The target is a type IV restriction endonuclease Mrr domain-containing protein from Campylobacterota, possibly represented here by a single domain. Its site is a mostly helical surface, bordered by loops, that mixes hydrophobic and charged side chains.

Target sequence: MKEIVDFVQEKKLVFKSFRPIEIKSLGSRKKIDIYLAVDLKKYYACIIHIKKKSKILTKEALELMVLHEKLELLNDSKIKKKYIYIQAPLCSKAKALMQENKWMVWHQPILSN

The binder is an antibody Fv with the starting sequence: VH: QVQLQESGPGLVKPSETLSLTCTVSGFSMSGYLWHWVRQAPGKGLEWLGVILVSGSTYYNTPFTSRLTISVDTSKNQFSLKLSSVTAADTAVYYCARDVDDYFDHWGQGTLVTVSS VL: EIVLTQSPDFQSVTPKEKVTITCRASQSIGNDLHWYQQKPDQSPKLLIKHVSELVSGIPSRFSGSGSGTDFTLTINSLEAEDAATYYCQQTMDLPFTFGQGTKLEIK

Co-folded model of the target and the binder:
């Protein structure tokens, strides 16, 4: 949580509220962090943070977008702002797929260990 | 009761467009992935593509130029169009729901014959 | 694309015998491997998800094992009703792919 908060501040994003969502409450076992936020214009935002060694492929990109749909169901509202911070190897087709679906994708390539 | 049902014409002429609809009952389509799979007579299963409720799609490589999958959430349906069909497209077509990487529900299948 | 190769293509088996079907992936797919049963004129039916997780309602004589590239479906004591075609499926990445199928017949 601290790492994602520091990152969103670095990107100059300001939220009125920012809270973690239990991934299990979305019916998922993925090992990722997901947050529901409200921006200054009172729009909901979905924020996903992934930190792992394995590469993110197109199938996982679809699953991440399904998590946004599940969060909308849980929150009973549209969540127009979609952000993802990826600290993992990322397939270019997966990145393009998410961007085509209006995700703001922030990718930090893994540098040397 | 059946929760996924394929429908559409069973006979299509060569070079025309094959069009099928899958009607989903008893479930909201949001939060799942929706797939089309086909099986030529006496052959194995061939994955065609997937759609999200948002309209995002991914098609199997041989079909990228001919296949369109669409969704109509107001009717709880998703559809397949395959253009420029040949006898090789004769198959039973199945729709399926993807829950957590596996297909837990399948339609009954509908045979589409491409006859010259 | 990830190719799945099943073995054997066909097997004639006596009831009560142990049956083993293998599935080999062209690259590592972790545990994203599922097994389906298809009886004549029916839709495929999910038997096992994620290599070894037996689906509720499926008889315990079915089991799955393996990892990475080599996977096995086992029927410990074949019943006559198990005569069907069996498919493995990978869902590690798109496009999803199926094995070519293994047909089991009685006798």
């Amino acid at each position: 949580m601290k790492e994602i908060v520091d990152f969103v501040q670095e990107k100059k994003l300001v939220f009125k509220s920012f809270r973690p969502i239990e991934i299990k409450s979305l019916g998922s076992r993925k090992k990722i962090d997901i947050y529901l936020a409200v921006d200054l214009k009172k729009y909901y935002a979905c924020i996903i943070h992934i930190k792992k060694k394995s590469k993110i492929l197109t199938k996982e990109a679809l699953e991440l977008m399904v998590l946004h749909e599940k969060l909308e169901l849980l929150n009973d509202s549209k969540i127009k702002k979609k952000y993802i911070y990826i600290q993992a190897p990322l397939c270019s087709k997966a990145k393009a797929l998410m961007q085509e679906n209006k995700w703001m994708v922030w990718h930090q390539p893994i540098l040397s260990n | 009761q059946v929760q996924l049902q394929e429908s559409g014409p069973g006979l299509v002429k060569p070079s025309e467009t094959l069009s099928l609809t899958c009607t989903v009952s008893g479930f909201s389509m949001s939060g799942y992935l929706w797939h089309w799979v086909r099986q030529a007579p006496g052959k194995g299963l061939e994955w065609l593509g997937v759609i999200l409720v948002s309209g995002s799609t991914y098609y199997n490589t041989p079909f990228t130029s001919r296949l369109t999958i669409s969704v109509d959430t107001s009717k709880n349906q998703f559809s397949l169009k395959l253009s420029s069909v040949t006898a090789a497209d004769t198959a039973v077509y199945y729709c399926a729901r993807d829950v957590d990487d596996y297909f837990d529900h399948w339609g009954q299948g509908t045979l589409v014959t491409v006859s010259s | 694309e990830i190719v799945l190769t099943q073995s054997p293509d066909f097997q004639s088996v006596t009831p009560k015998e142990k049956v083993t079907i293998t599935c080999r992936a062209s690259q590592s797919i972790g545990n994203d491997l599922h097994w389906y049963q298809q009886k004549p004129d029916q839709s495929p039916k999910l038997l096992i998800k994620h290599v070894s997780e037996l689906v509720s309602g499926i008889p315990s004589r079915f089991s799955g094992s393996g990892s990475g590239t080599d996977f096995t479906l086992t029927i410990n004591s074949l019943e006559a009703e198990d005569a069907a075609t069996y498919y493995c499926q990978q869902t590690m990445d798109l496009p999803f792919t199926f094995g070519q199928g293994t047909k089991l017949e009685i006798k």

Every complex described is a computed model, and every outcome is a prediction drawn from it, not a measurement. Numbering is sequential along each chain. Binder residues are marked heavy or light, and all others belong to the target.

Initially, light CDR3 and heavy Asp101 surround Lys59, while heavy Leu33 and Leu52 cover the hydrophobic patch of Leu62, Met65 and Val66.

The first step is heavy V53L, in CDR2, and predicted affinity falls sharply. The valine only grazes Glu69, and the leucine variant cannot be placed reliably on the target. The position may need a compact, β-branched residue, though its slight contact does not explain the loss.

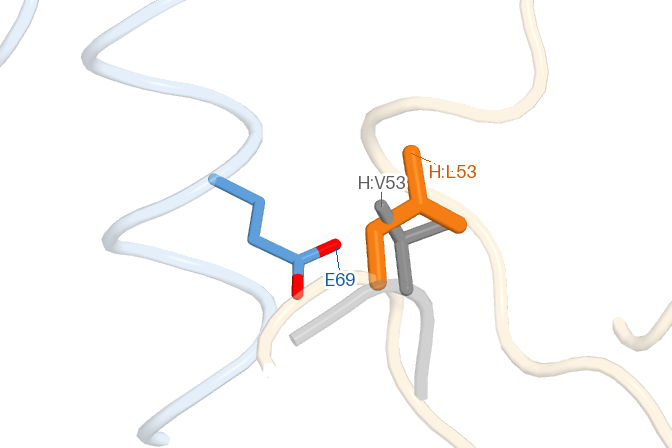
Heavy V53L beside target Glu69, with the old side chain gray, the new one orange and target residues blue. The close-ups each come from a single predicted structure, whose polar contacts are dashed; the description keeps to bonds found in a majority of the models.

With light E53I/D93S, predicted affinity decreases. Light Glu53, in CDR2, has no persistent contact, whereas light Asp93, in CDR3, rests against Leu57 and hydrogen-bonds to Thr58 and the backbones of Thr58 and Lys59. Losing those bonds is a plausible cause, but the variant's binding mode is uncertain and the substitutions are not separated.

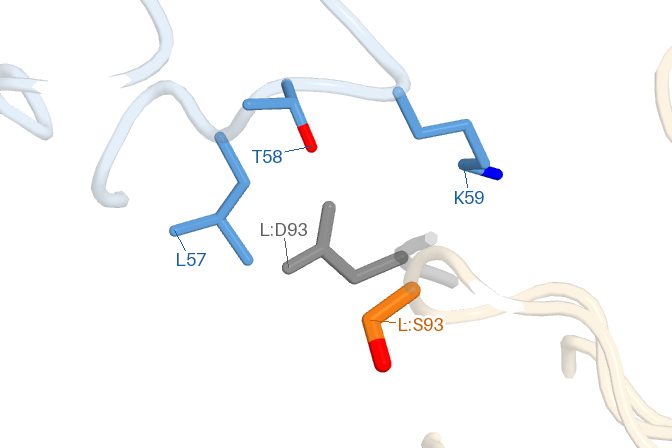
Light D93S with target Leu57, Thr58 and Lys59.

Heavy V99D/D101S changes two CDR3 residues, and predicted affinity rises greatly, making this the current lead. Heavy Asp101 forms a salt bridge with Lys59 but lies close to the similarly charged Glu63. Serine hydrogen-bonds to both, probably relieving repulsion while keeping a polar link. Heavy Asp99 brushes Lys70, where valine has no lasting contact, and may also contribute.

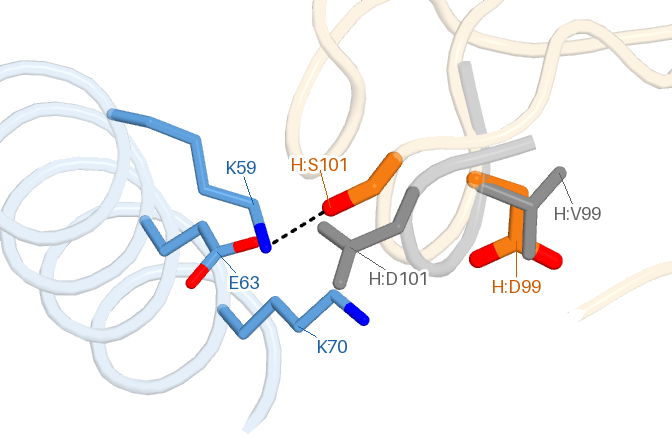
Heavy V99D/D101S with target Lys59, Glu63 and Lys70.

Next comes light E53Q/T91D, for which predicted affinity falls. Neither residue at light position 53 engages the target steadily. Light Asp91, in CDR3, keeps the threonine's backbone hydrogen bond to Lys59 and adds packing and a salt bridge there. These gains do not explain the decline, although stripping water from a new charge could cost more than the bridge returns.

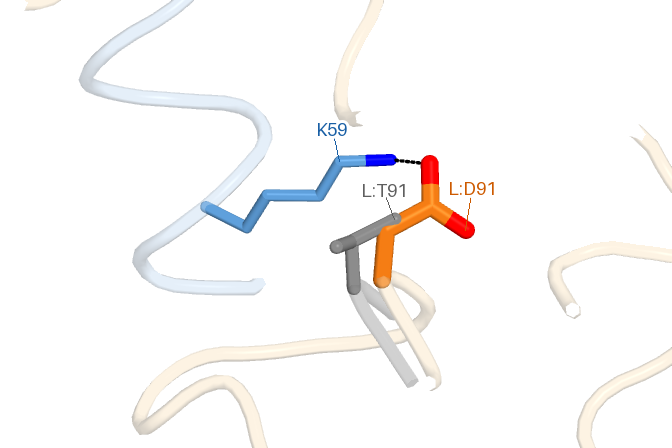
Light T91D beside target Lys59.

Heavy S56V, in CDR2, increases predicted affinity and is carried forward. Serine hydrogen-bonds to Asn101, while valine lies against both Asn101 and Met65. This lone substitution suggests that extending nonpolar coverage at the edge of the hydrophobic patch is worth more than the hydrogen bond.

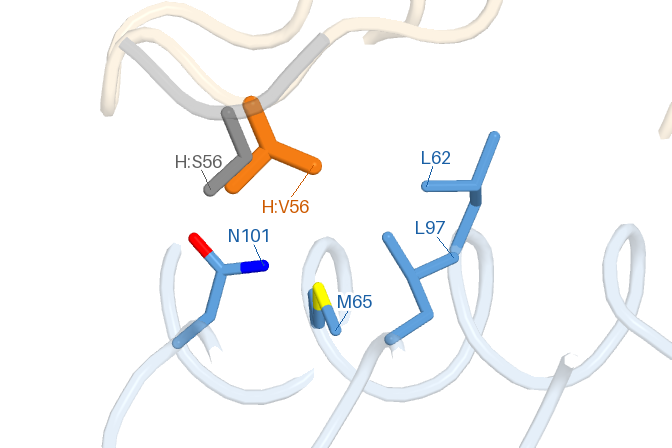
Heavy S56V among target Leu62, Met65, Leu97 and Asn101.

Light E53W leaves predicted affinity essentially unchanged and is not retained. Neither glutamate nor tryptophan holds a contact with the target in these models, which may be why so different a side chain is tolerated.

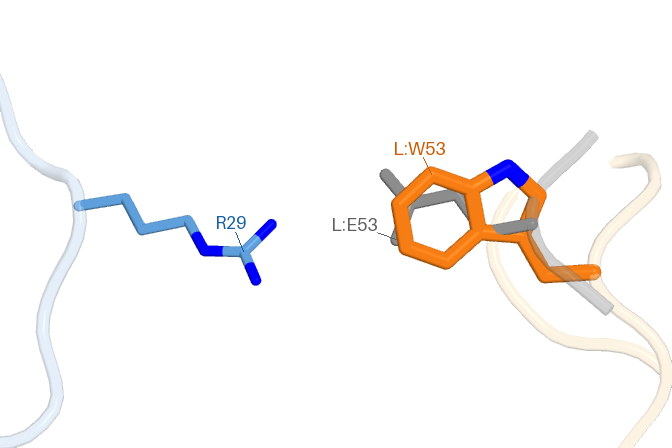
Light E53W with target Arg29.

After heavy D100N/light I29V, predicted affinity rises, and both substitutions enter the current lead. Heavy Asp100, in CDR3, pairs with Arg29 but also sits near Glu63; the neutral asparagine instead hydrogen-bonds to the Gly27 backbone. Reduced repulsion is again plausible, though light position 29, in CDR1, could act indirectly despite having no steady contact before or after. The gain comes even as heavy Leu52 loses contact with Glu69 and light Asp93 loses its bond to the Thr58 backbone.

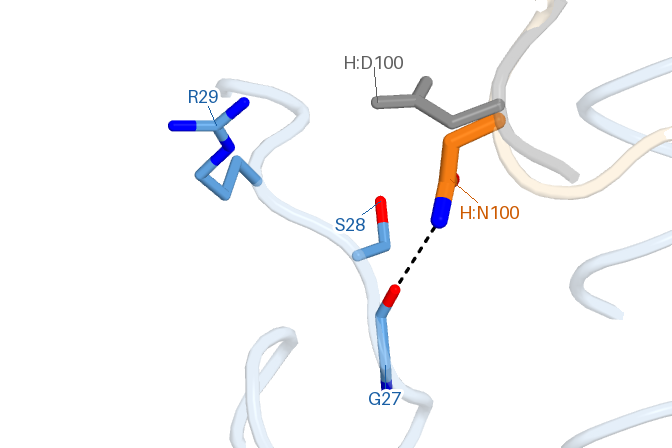
Heavy D100N with target Gly27, Ser28 and Arg29.

The following step, heavy S30T/light D93R, decreases predicted affinity. In CDR1, heavy Thr30 keeps the serine's contact with Leu73 and adds Glu69, which heavy Leu52 also regains. Light Arg93 meets Leu57 as the aspartate does. The contacts show no obvious penalty, but a positive charge near Lys59 may be unfavorable.

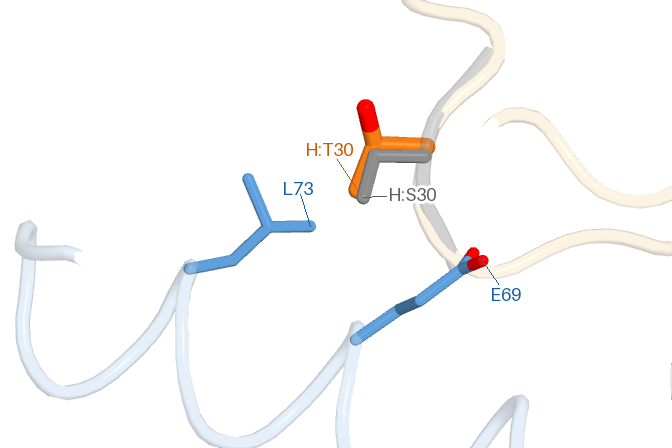
Heavy S30T with target Glu69 and Leu73.

With heavy G31Q/Y58H, predicted affinity falls steeply. Heavy Gly31, in CDR1, makes backbone hydrogen bonds to Glu69 and Lys70, which glutamine exchanges for packing against Lys70 and Leu73. In CDR2, heavy Tyr58 rests on Thr58, which histidine scarcely reaches. Heavy Ser30 also loses Leu73, and heavy Asn100 loses Gly27. Glycine may permit a close backbone approach, but either substitution could be responsible.

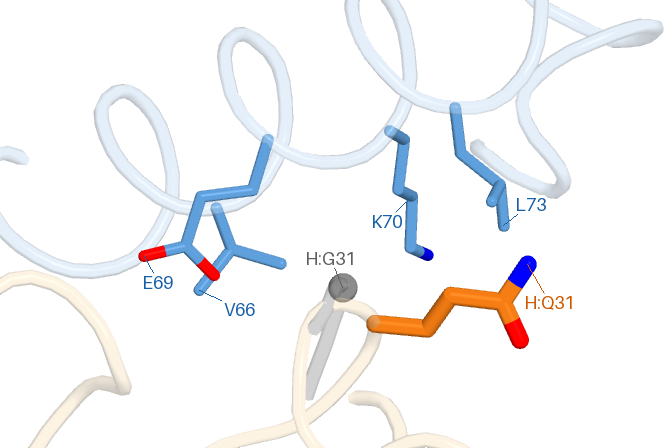
Heavy G31Q with target Val66, Glu69, Lys70 and Leu73.

For heavy S101F/light E53T, predicted affinity decreases. Phenylalanine lies against Lys59 and Glu63 but cannot supply the serine's hydrogen bonds. Light Glu53 forms a salt bridge with Arg29 in the current lead, and threonine forfeits it. Heavy-chain contacts around Leu62 and Glu69 rearrange, and the bond to Gly27 disappears. Any of these polar losses could matter.

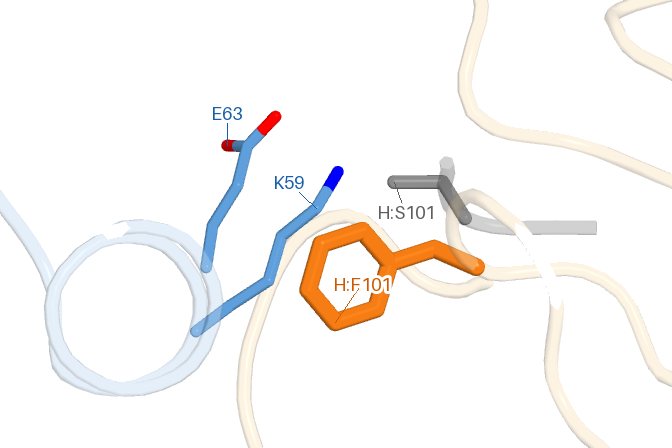
Heavy S101F with target Lys59 and Glu63.

Heavy Y32M/V56I follows, and predicted affinity falls. Heavy Tyr32, in CDR1, skims Val66, Glu69 and Lys70, whereas methionine skims only Val66. Heavy Ile56 reaches Asn101 as well as Met65, by now the valine's only partner. Heavy Ser54 gains hydrogen bonds to Glu69, but heavy Leu52 leaves Leu62, suggesting a poorer fit over the hydrophobic patch.

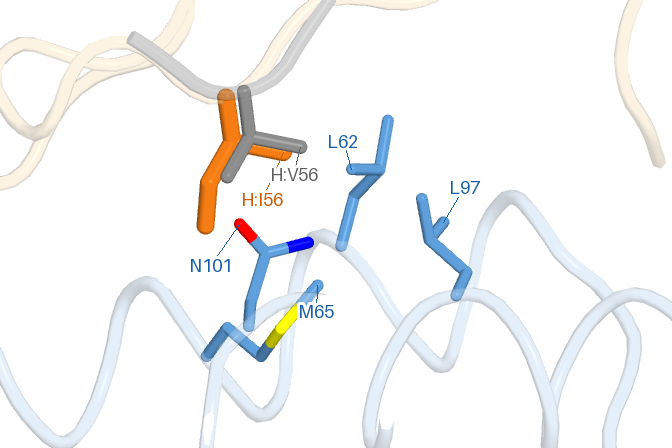
Heavy V56I among target Leu62, Met65, Leu97 and Asn101.

Combining heavy N100G/light D93S brings a large decrease in predicted affinity. Glycine gives up the bond to Gly27, and serine trades packing against Leu57 for a glancing contact with Lys59. Both side chains shrink, apparently weakening two footholds, and new contacts from heavy Leu33 to Leu62 and heavy Ser54 to Glu69 do not compensate.

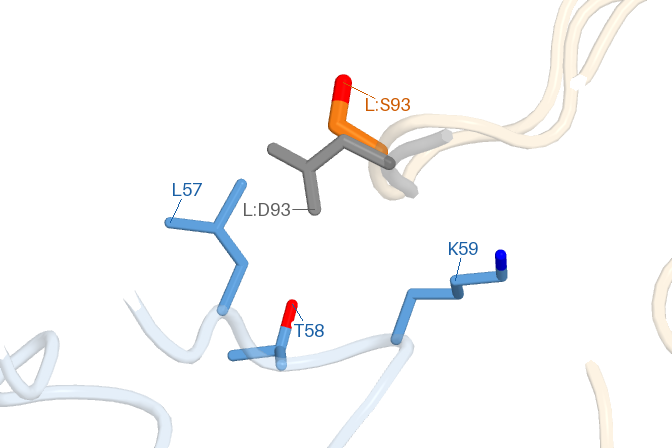
Light D93S with target Leu57, Thr58 and Lys59.

When light D93Y is made alone, predicted affinity falls. Both residues touch Leu57, so the contacts leave the result unexplained. A preference for a small acidic group near Lys59 would fit this step as well as the pairs containing serine or arginine here.

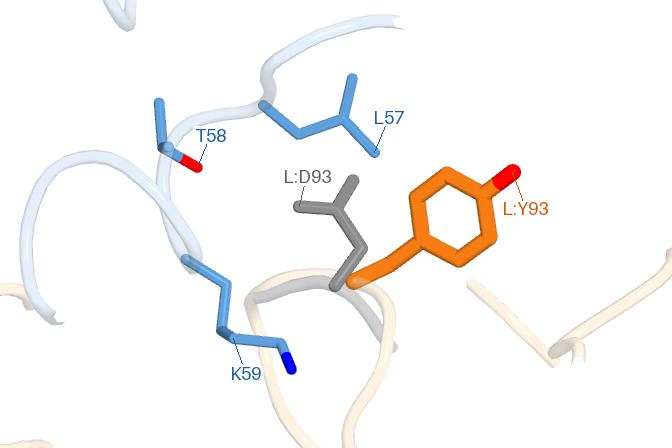
Light D93Y with target Leu57, Thr58 and Lys59.

Under heavy L33R/S101Y, predicted affinity decreases sharply. Arginine preserves the CDR1 leucine's contact with Val66 but brings a charge to a nonpolar surface. Tyrosine presses against Lys59 and Glu63 and bonds to their backbones, replacing the serine's hydrogen bonds. Heavy Ser54 engages Glu69, yet heavy Gly31 loses Glu69, heavy Asn100 loses Gly27 and light Glu53 loses Arg29. The added bulk may displace the surrounding loops.

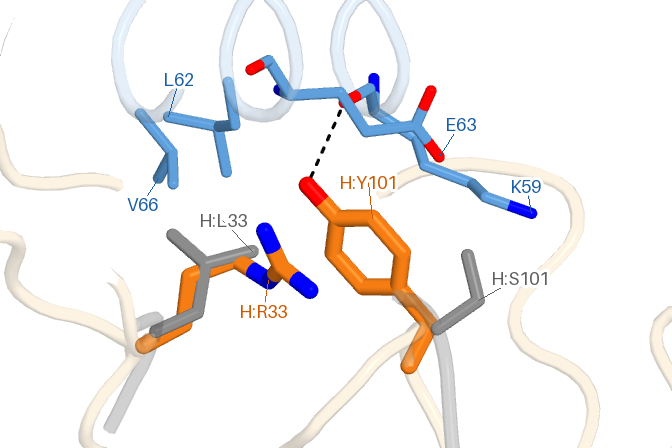
Heavy L33R/S101Y with target Lys59, Leu62, Glu63 and Val66.

With heavy V56S/light E53T, predicted affinity falls. Serine recovers the bond to Asn101 at the expense of packing against Met65, and threonine removes the bridge to Arg29, although heavy Leu33 gains Leu62. The result agrees with the earlier preference for valine, but the lost salt bridge may share the blame.

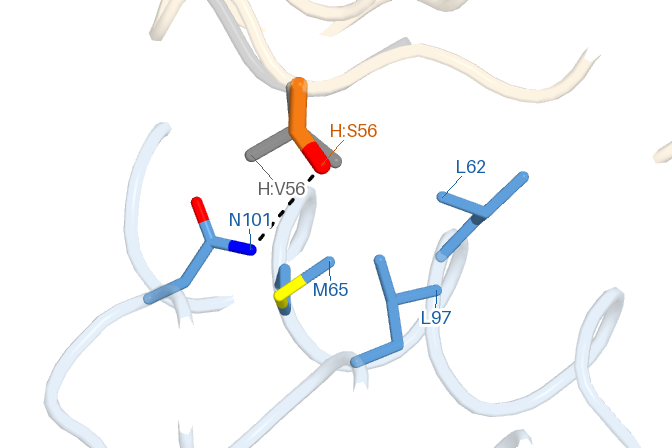
Heavy V56S among target Leu62, Met65, Leu97 and Asn101.

The best design overall carries heavy S56V/V99D/D100N/D101S and light I29V. Its interface is modeled with confidence, and its predicted affinity is far above that of the starting Fv.

Final sequence: VH: QVQLQESGPGLVKPSETLSLTCTVSGFSMSGYLWHWVRQAPGKGLEWLGVILVSGVTYYNTPFTSRLTISVDTSKNQFSLKLSSVTAADTAVYYCARDDNSYFDHWGQGTLVTVSS VL: EIVLTQSPDFQSVTPKEKVTITCRASQSVGNDLHWYQQKPDQSPKLLIKHVSELVSGIPSRFSGSGSGTDFTLTINSLEAEDAATYYCQQTMDLPFTFGQGTKLEIK

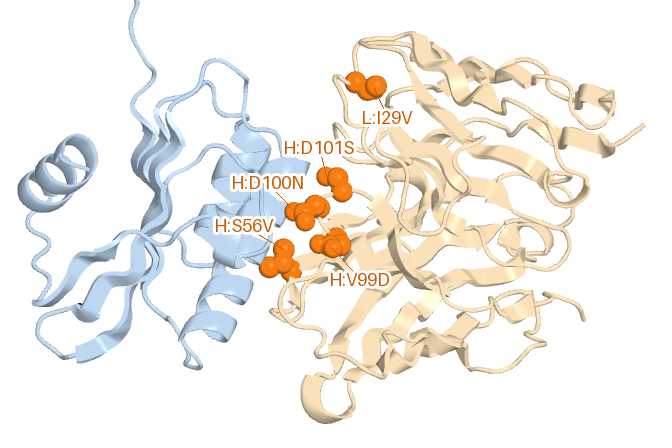
The whole final complex, with the target pale blue, the binder pale orange and side chains that differ from the start as orange spheres.

The predictions favor a binder that meets the Lys59–Glu63 pair with small, neutral hydrogen-bonding residues in heavy CDR3: heavy Ser101 links both charges, and heavy Asn100 reaches the Gly27 backbone. These arrive with heavy Asp99 and light Val29, so individual contributions remain unresolved. Light Asp32 supplies a salt bridge to Lys59, and light Thr91, Met92, Asp93, Leu94 and Phe96 enclose the stretch from Leu57 to Lys59. Aspartate is preferred at light position 93, and light Glu53 appears worth keeping where it reaches Arg29.

Over Leu62, Met65 and Val66, the models favor moderately sized aliphatic side chains, namely heavy Leu33, Leu52 and Val56, with valine retained at heavy position 53. Heavy Gly31 bonds to Glu69 and Lys70 on one flank, and heavy Tyr58 covers Thr58 on the other. The features to avoid appear to be acidic residues close to Glu63, aromatic bulk at heavy position 101, charge on the hydrophobic patch, and added contacts that disturb existing hydrogen bonds.